Side-chain swaps in a nanobody against a DUF1905 protein

A tryptophan in a glycine-rich loop is the most distinctive residue of this site on the DUF1905 domain-containing protein from Methylophilaceae. The effects described here came from structure prediction, as did the structures, and real binding may differ.

Target: MIDINFTFIGKCWLWQGKGTWHFITLPQDKSEEIKFFSDNHFGKRRGWGSVRVSANIGGTIWETSIFPSGSLEAYILPIKAEVRKKQKIVAGDDVEVLLQISI

Starting nanobody: QVQLVESGGGLVQAGGSLRLSCAASGFTAGSLITAWFRRAPGKEREFVAYIFAFGGSAEYTDSVKGRFTISRDHAKNTVSLQMNSLRPEDTAVYYCAKIELDDDSFEEYWGQGTRVTVSA

Structure prediction before any mutation:
């Protein structure tokens, strides 16, 4: 089991298609690290390439998944409405995020 | 309610082409990811290709790069897989799949599959 823990500041961004979603993009260097260990642990891709994480913003902790984005060359973290309400996050905000990942 | 319906499968000779389509209905939020997976006889289901909601970038498993192209038609609410230079090893049931992001959770949705048989 590989544990990856880090804190970063990311900008919350909004995507409006048929739904409205809020994301924070992980740093590229950490995304590459996560992908490297995920690929080595699971071998050839059989699933979506997502990785389960424990996320912490301002002391609000929740379990979710990060998803790889080829166009961003990074993982993205969705920020659910409950967390955004508690921590008063809107698109454009810089947000400090602690991630804990067990691969 | 929520449905994914694949079409376009069939029997084709090696070197030939097929175009699979995935029609989606009943979805209230947009799909984060739409993907194609396949299951060959006696094998586990494997990733083939996906496309994100943003940017239109696609990712492919190595064995299909340069031969398969995933594309999206927003007007028809469909995702297609153009399969060229087919090989007998591509014989499988092909599944369309989507990740929908509800504000509170991720939901996976799967079609019933369409069979592709590539004869030598």
């Amino acid at each position: 089991m590989i544990d990856i823990n880090f804190t970063f500041i990311g900008k919350c961004w909004l995507w409006q298609g048929k739904g409205t979603w809020h994301f924070i993009t992980l740093p590229q260097d950490k995304s590459e690290e996560i992908k490297f260990f995920s690929d080595n642990h699971f071998g050839k891709r059989r699933g979506w390439g997502s990785v389960r994480v424990s996320a912490n913003i301002g002391g609000t902790i929740w379990e979710t998944s990060i998803f790889p984005s080829g166009s961003l060359e990074a993982y993205i973290l969705p920020i659910k409405a409950e967390v955004r309400k508690k921590q008063k996050i809107v698109a454009g905000d810089d947000v400090e995020v602690l991630l804990q990942i067990s691969i | 309610q929520v449905q994914l319906v694949e079409s376009g499968g069939g029997l084709v000779q090696a070197g030939g082409s097929l175009r699979l389509s995935c029609a989606a209905s009943g979805f209230t939020a947009g799909s984060l990811i739409t993907a194609w997976f396949r299951r060959a006889p006696g094998k586990e289901r494997e990733f083939v290709a996906y496309i994100f909601a943003f940017g239109g970038s696609a990712e492919y498993t190595d064995s299909v790069k340069g031969r398969f192209t995933i594309s999206r038609d927003h007007a028809k609410n469909t995702v297609s897989l153009q399969m060229n230079s087919l090989r007998p090893e591509d014989t499988a049931v092909y599944y369309c799949a989507k990740i929908e992001l509800d504000d509170d959770s991720f939901e996976e949705y799967w079609g019933q599959g369409t069979r592709v048989t590539v004869s030598a």

Numbering runs sequentially along each chain, without an antibody scheme. Every swap was made in the binder, and each candidate was compared with the template, meaning the best design up to that point.

The first candidate carried A29Q in CDR1, where alanine only grazed target Lys18. Predicted binding was about the same. Glutamine grazed that lysine too, probably lying too far out to matter, and the template stayed.

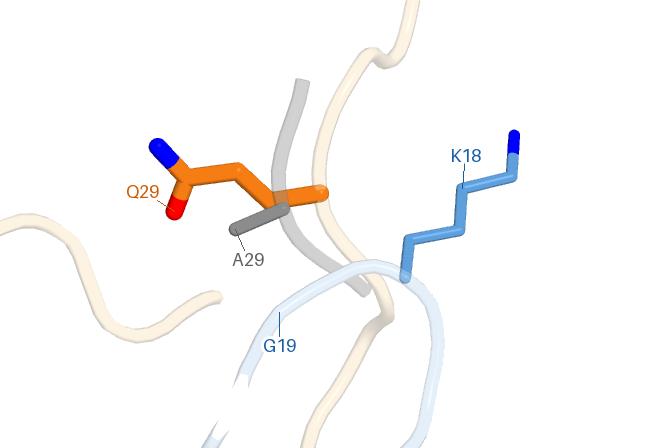
A29Q near target Lys18 and Gly19, with the old side chain gray, the new one orange and target residues blue. Dashes in these pictures mark polar contacts in a single prediction; some don't hold up in repeat predictions, and the text doesn't count them.

I99F, D103F, D104N and F106V changed CDR3. Ile99 had rested on target Trp48 and Phe67, Asp103 had engaged Ala81 and Arg84, Asp104 had brushed Lys80, and Phe106 had covered Phe67 and Pro78. This candidate was expected to be a much weaker binder. It could not be placed reliably, so crowding and lost charge were only possible explanations.

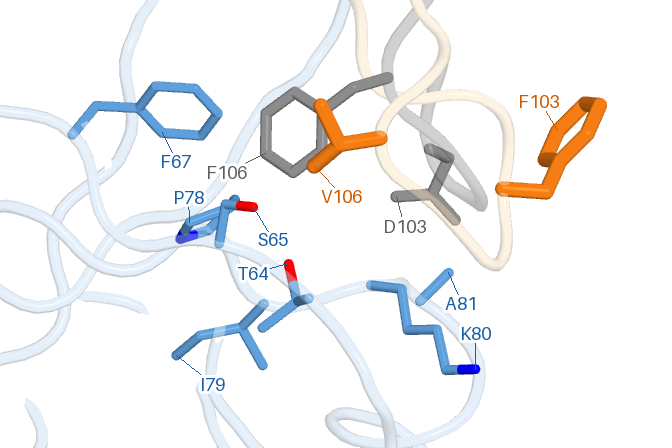
F106V and D103F with target Phe67, Pro78 and Ala81.

L101G removed a CDR3 side chain lying against target Trp21 and Phe23. The expected binding hardly moved, and the swap was not kept. Glycine retained the backbone hydrogen bond to Trp21, while binder Asp103 gained contacts with target Thr20, Trp21 and His22, perhaps offsetting the lost packing.

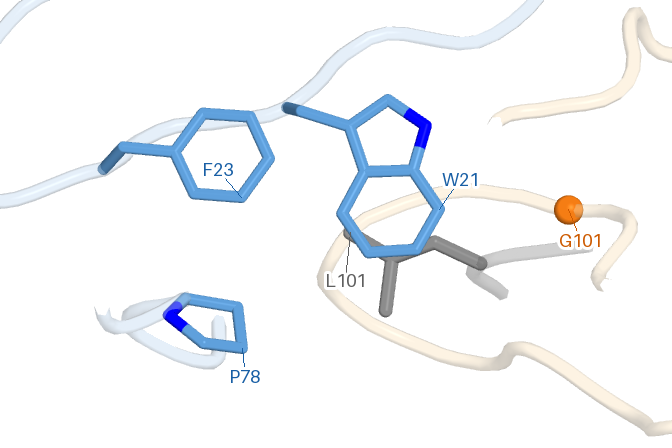
L101G with target Trp21, Phe23 and Pro78.

Next came I99Y, L101M, F106M and E108D, at CDR3 positions that together covered target Trp21, Phe23, Trp48, Phe67 and Pro78. The prediction was a far weaker binder. With no dependable complex, the loss could not be traced to one swap.

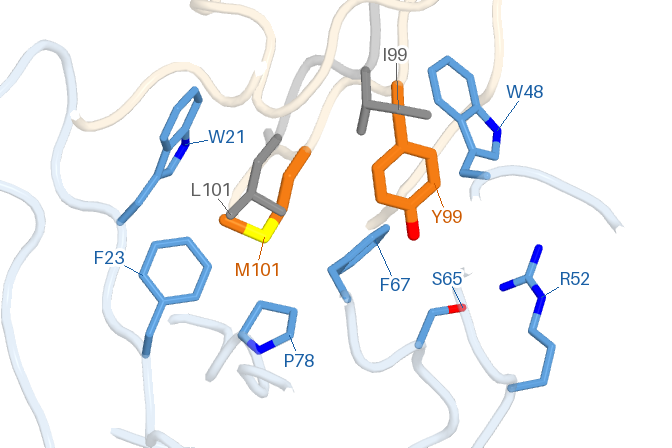
I99Y and L101M with target Trp21, Phe23, Trp48 and Phe67.

F52N replaced a CDR2 ring that sat against target Phe67, Pro68 and Ser69. It was expected to give a weaker binder. Its placement was uncertain, but a small polar amide plausibly made a poor cover for this largely nonpolar patch.

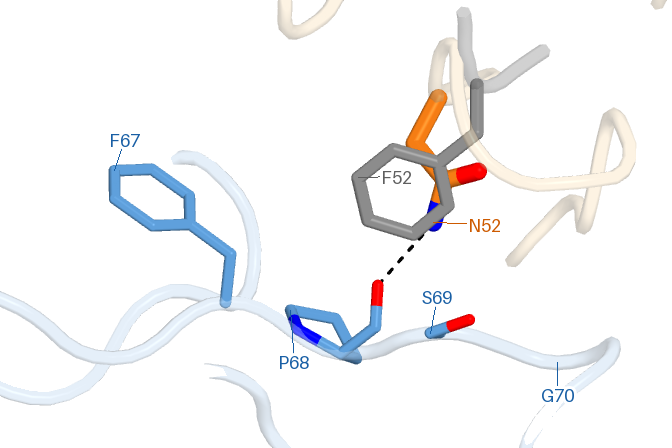
F52N with target Phe67, Pro68 and Ser69.

F52Y changed the same ring, alongside A97L, I99W and L101P in CDR3. Ala97 and Ile99 had both touched target Trp48, and Leu101 had made the backbone hydrogen bond to target Trp21. A much weaker binder was expected, and no trustworthy pose emerged. Bulk may have crowded Trp48, and proline has no backbone NH to donate, but neither effect was isolated.

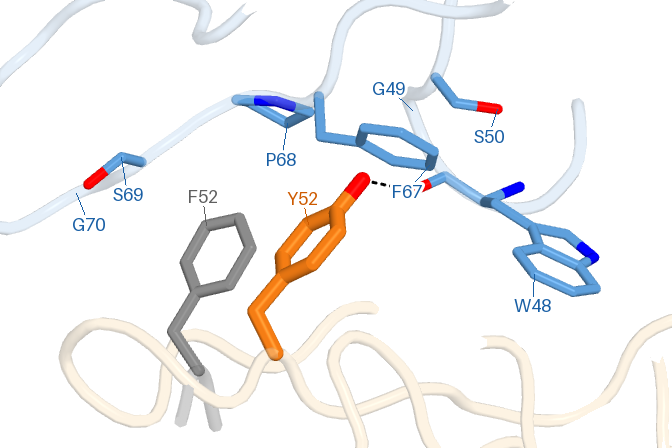
F52Y with target Trp48, Phe67, Pro68 and Ser69.

F54I altered a CDR2 residue nestled among target Trp13, Trp15, Phe23 and Ile76. This candidate was expected to be a stronger binder and became the template. Isoleucine kept the aromatic partners and lost Ile76. A compact branched chain may have fitted better, though the contacts alone did not explain the gain.

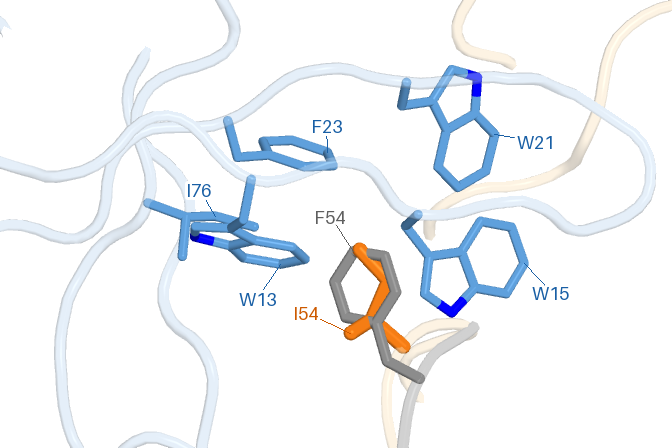
F54I with target Trp13, Trp15, Phe23 and Ile76.

G30T, I33Q, G55D and F106P spanned all three CDRs. Gly30 had skimmed target Lys18, Gly19 and Trp21, and Gly55 had skimmed Ser71. Ile33 had leaned on target Trp48 and Phe67, and Phe106 on Phe67 and Pro78. The result was predicted to be a stronger binder, and all four swaps entered the template.

Thr30 now met target Trp21 and made a backbone hydrogen bond with Lys18. Gln33 kept its packing while bonding to the backbone of target Trp48, Asp55 hydrogen-bonded to Ser71, and Pro106 retained Phe67. Polar anchors around the aromatic patch probably helped, although the credit belonged to the group.

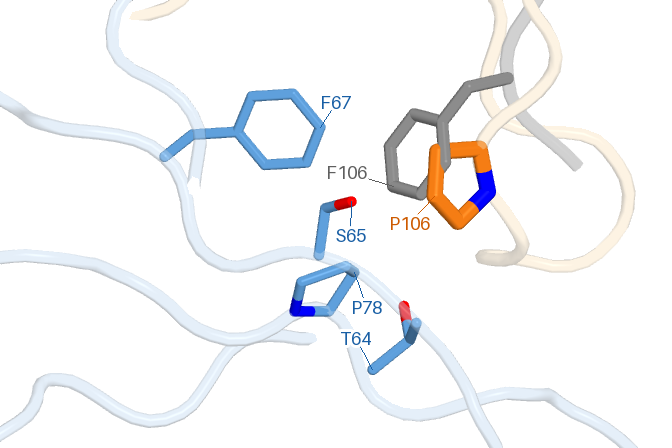
F106P with target Thr64, Phe67 and Pro78.

T30Y, I54Y, A97D and D104Q followed. Thr30 had held target Lys18 and Trp21, Ile54 had touched Trp15, Trp21 and Phe23, and Ala97 had met Trp48. Asp104 by then formed a salt bridge with target Arg84 and bonded to the His22 backbone. The candidate was expected to be a far weaker binder. Its pose shifted, Gln104 lacked the salt bridge, and binder Asp97 and Gln33 both came away from target Trp48. Placing a charge against that ring may have contributed.

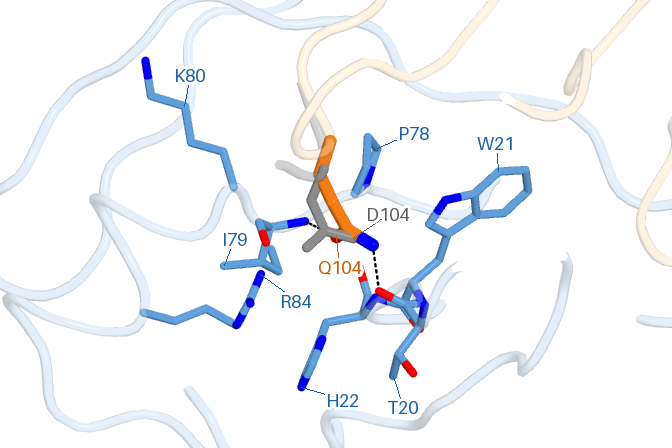
D104Q with target Thr20, Trp21, His22, Lys80 and Arg84.

Another candidate combined L32I, F52M, I99V and D102S. In the template, Leu32 touched target Trp21 and Phe67, Phe52 touched Ser69, Ile99 touched Trp48 and Phe67, and Asp102 had no consistent partner. A stronger binder was expected, so this became the template. Ile32 added target Phe23, Met52 lay on Phe67 and Pro68, Val99 kept both partners, and Ser102 stayed free. These reshaped nonpolar side chains may together have settled more closely around Phe67.

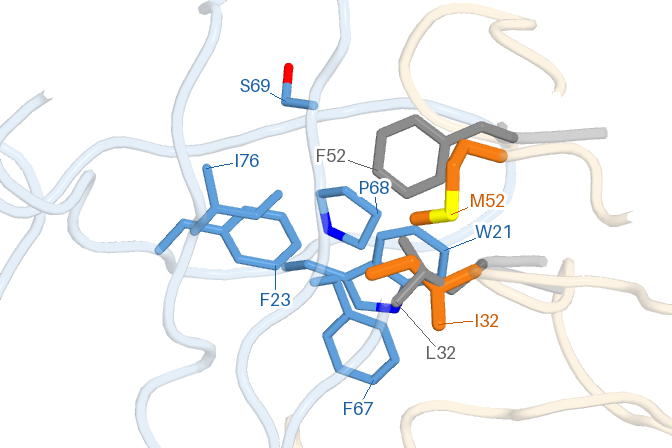
L32I and F52M with target Trp21, Phe23, Phe67 and Pro68.

I32Y, A97M, D103V and S105E were then combined. Ile32 had faced target Trp21, Phe23 and Phe67, Ala97 had met Trp48, Asp103 had bonded to Ala81, and Ser105 had brushed Lys80. They were expected to yield a much weaker binder. No reliable pose was found, though overfilling at binder positions 32 and 97 was plausible.

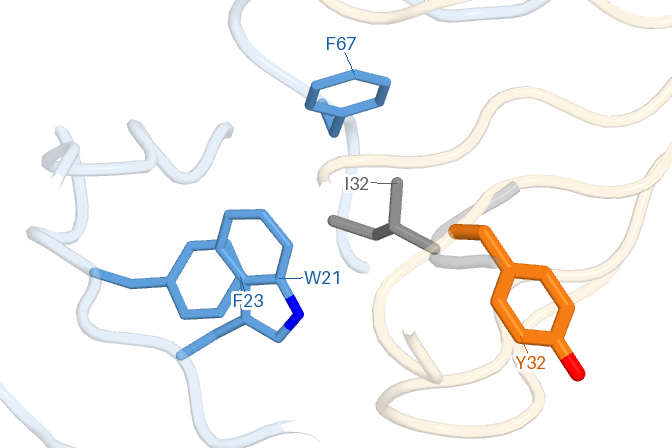
I32Y with target Trp21, Phe23 and Phe67.

S31T, I32L, L101F and P106Q involved the same aromatic patch. Ser31 had grazed target Trp21, Ile32 and Leu101 had shared Trp21 and Phe23, and Pro106 had rested on Thr64 and Phe67. The prediction was for a far weaker binder. Leu32 lost target Trp21 and Gln106 made only glancing contacts, which perhaps outweighed Phe101 reaching target Phe67.

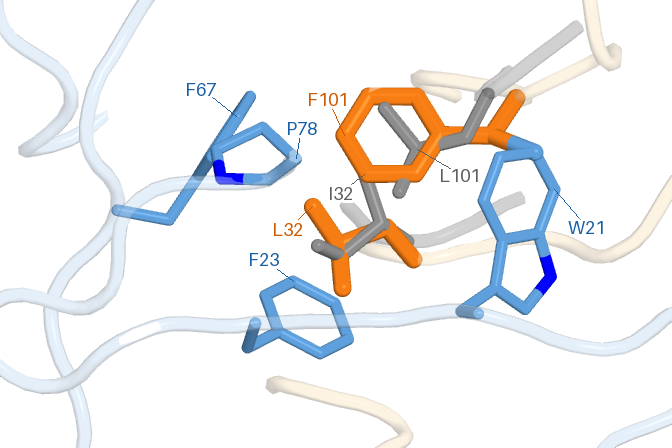
L101F and I32L with target Trp21, Phe23, Phe67 and Pro78.

E108D alone shortened a CDR3 side chain that paired with target Arg45 and lay against Trp48. One methylene fewer was expected to make a much weaker binder. The complex could not be modelled with confidence, but since the charge was unchanged, reach was the likely problem.

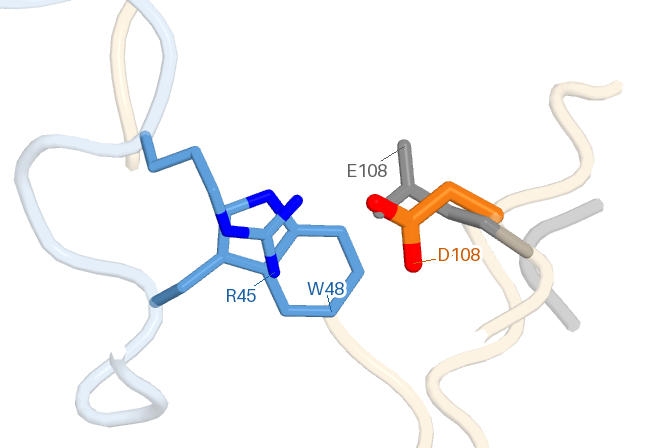
E108D laid onto the template's pose, with target Arg45 and Trp48.

I32V, L101Y, D103N and D104I came next. The first two positions had covered target Trp21 and Phe23, while the aspartates had engaged target Ala81 and Arg84, respectively. This combination was expected to be a far weaker binder. Without a credible pose, the missing charge at binder position 104 was only one suspect.

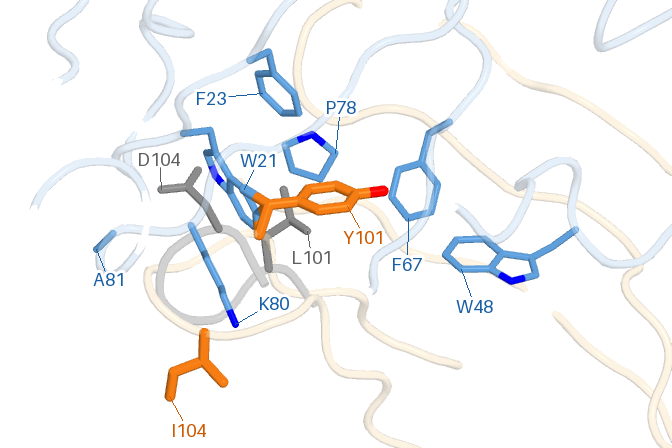
L101Y and D104I with target Trp21, Phe23, Pro78 and Lys80.

S105G trimmed a CDR3 residue that scarcely reached target Lys80. It was expected to bind about as well as the template, which was retained. Glycine had no lasting contact and other residues traded a few, suggesting that the serine contributed little.

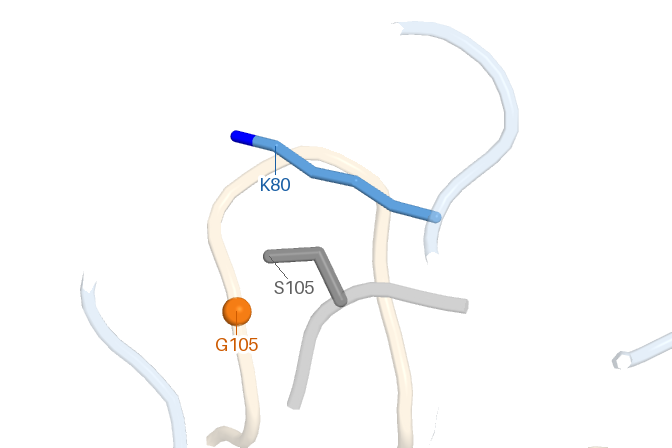
S105G with target Lys80.

D104W replaced the aspartate that paired with target Arg84, bonded to the His22 backbone and touched Trp21, Ile79 and Lys80. A much weaker binder was expected. No convincing pose remained, and a large neutral ring presumably could not stand in for that polar network.

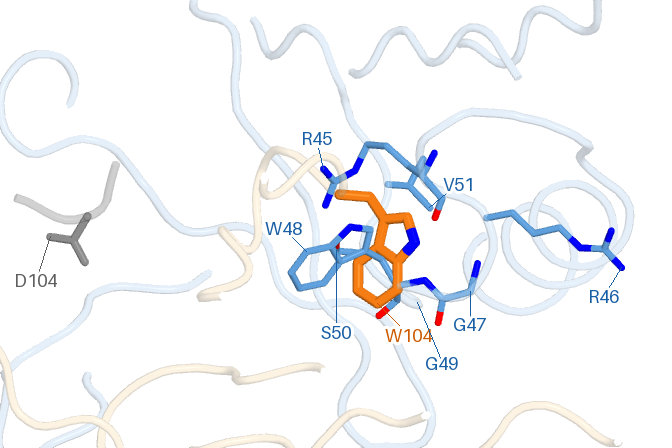
D104W laid onto the template's pose, with target Arg45 through Val51 drawn.

The best design was therefore the template carrying G30T, L32I, I33Q, F52M, F54I, G55D, I99V, D102S and F106P. It was expected to be a far stronger binder than the start, and its interface was predicted with confidence.

Final nanobody: QVQLVESGGGLVQAGGSLRLSCAASGFTATSIQTAWFRRAPGKEREFVAYIMAIDGSAEYTDSVKGRFTISRDHAKNTVSLQMNSLRPEDTAVYYCAKVELSDDSPEEYWGQGTRVTVSA

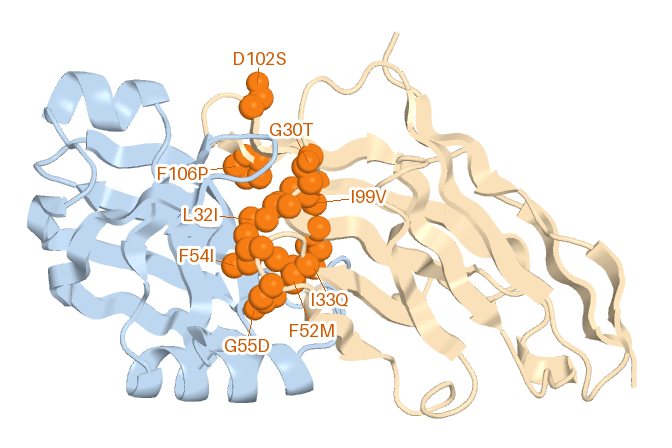
The final complex, with the target pale blue, the binder pale orange and side chains that differ from the start as orange spheres.

Overall, the predictions favored modest nonpolar side chains against this target's aromatic rings: binder Ile32, Met52 and Val99 around target Phe67, Ile54 by Trp15 and Phe23, and a small Ala97 against Trp48. Around that core they favored hydrogen bonds from binder Thr30, Gln33 and Asp55, with Asp104 facing target Arg84 and a full-length Glu108 reaching target Arg45. Of the retained swaps, only F54I was tested alone. Binder positions 29, 101 and 105 each tolerated the single swap tried there.

The clearest things to avoid in the binder were asparagine at 52, tryptophan at 104 and a shorter acid at 108. Aromatics at 99 or 101 and anything larger than alanine at 97 also fared badly in the predictions, though always in company with other swaps.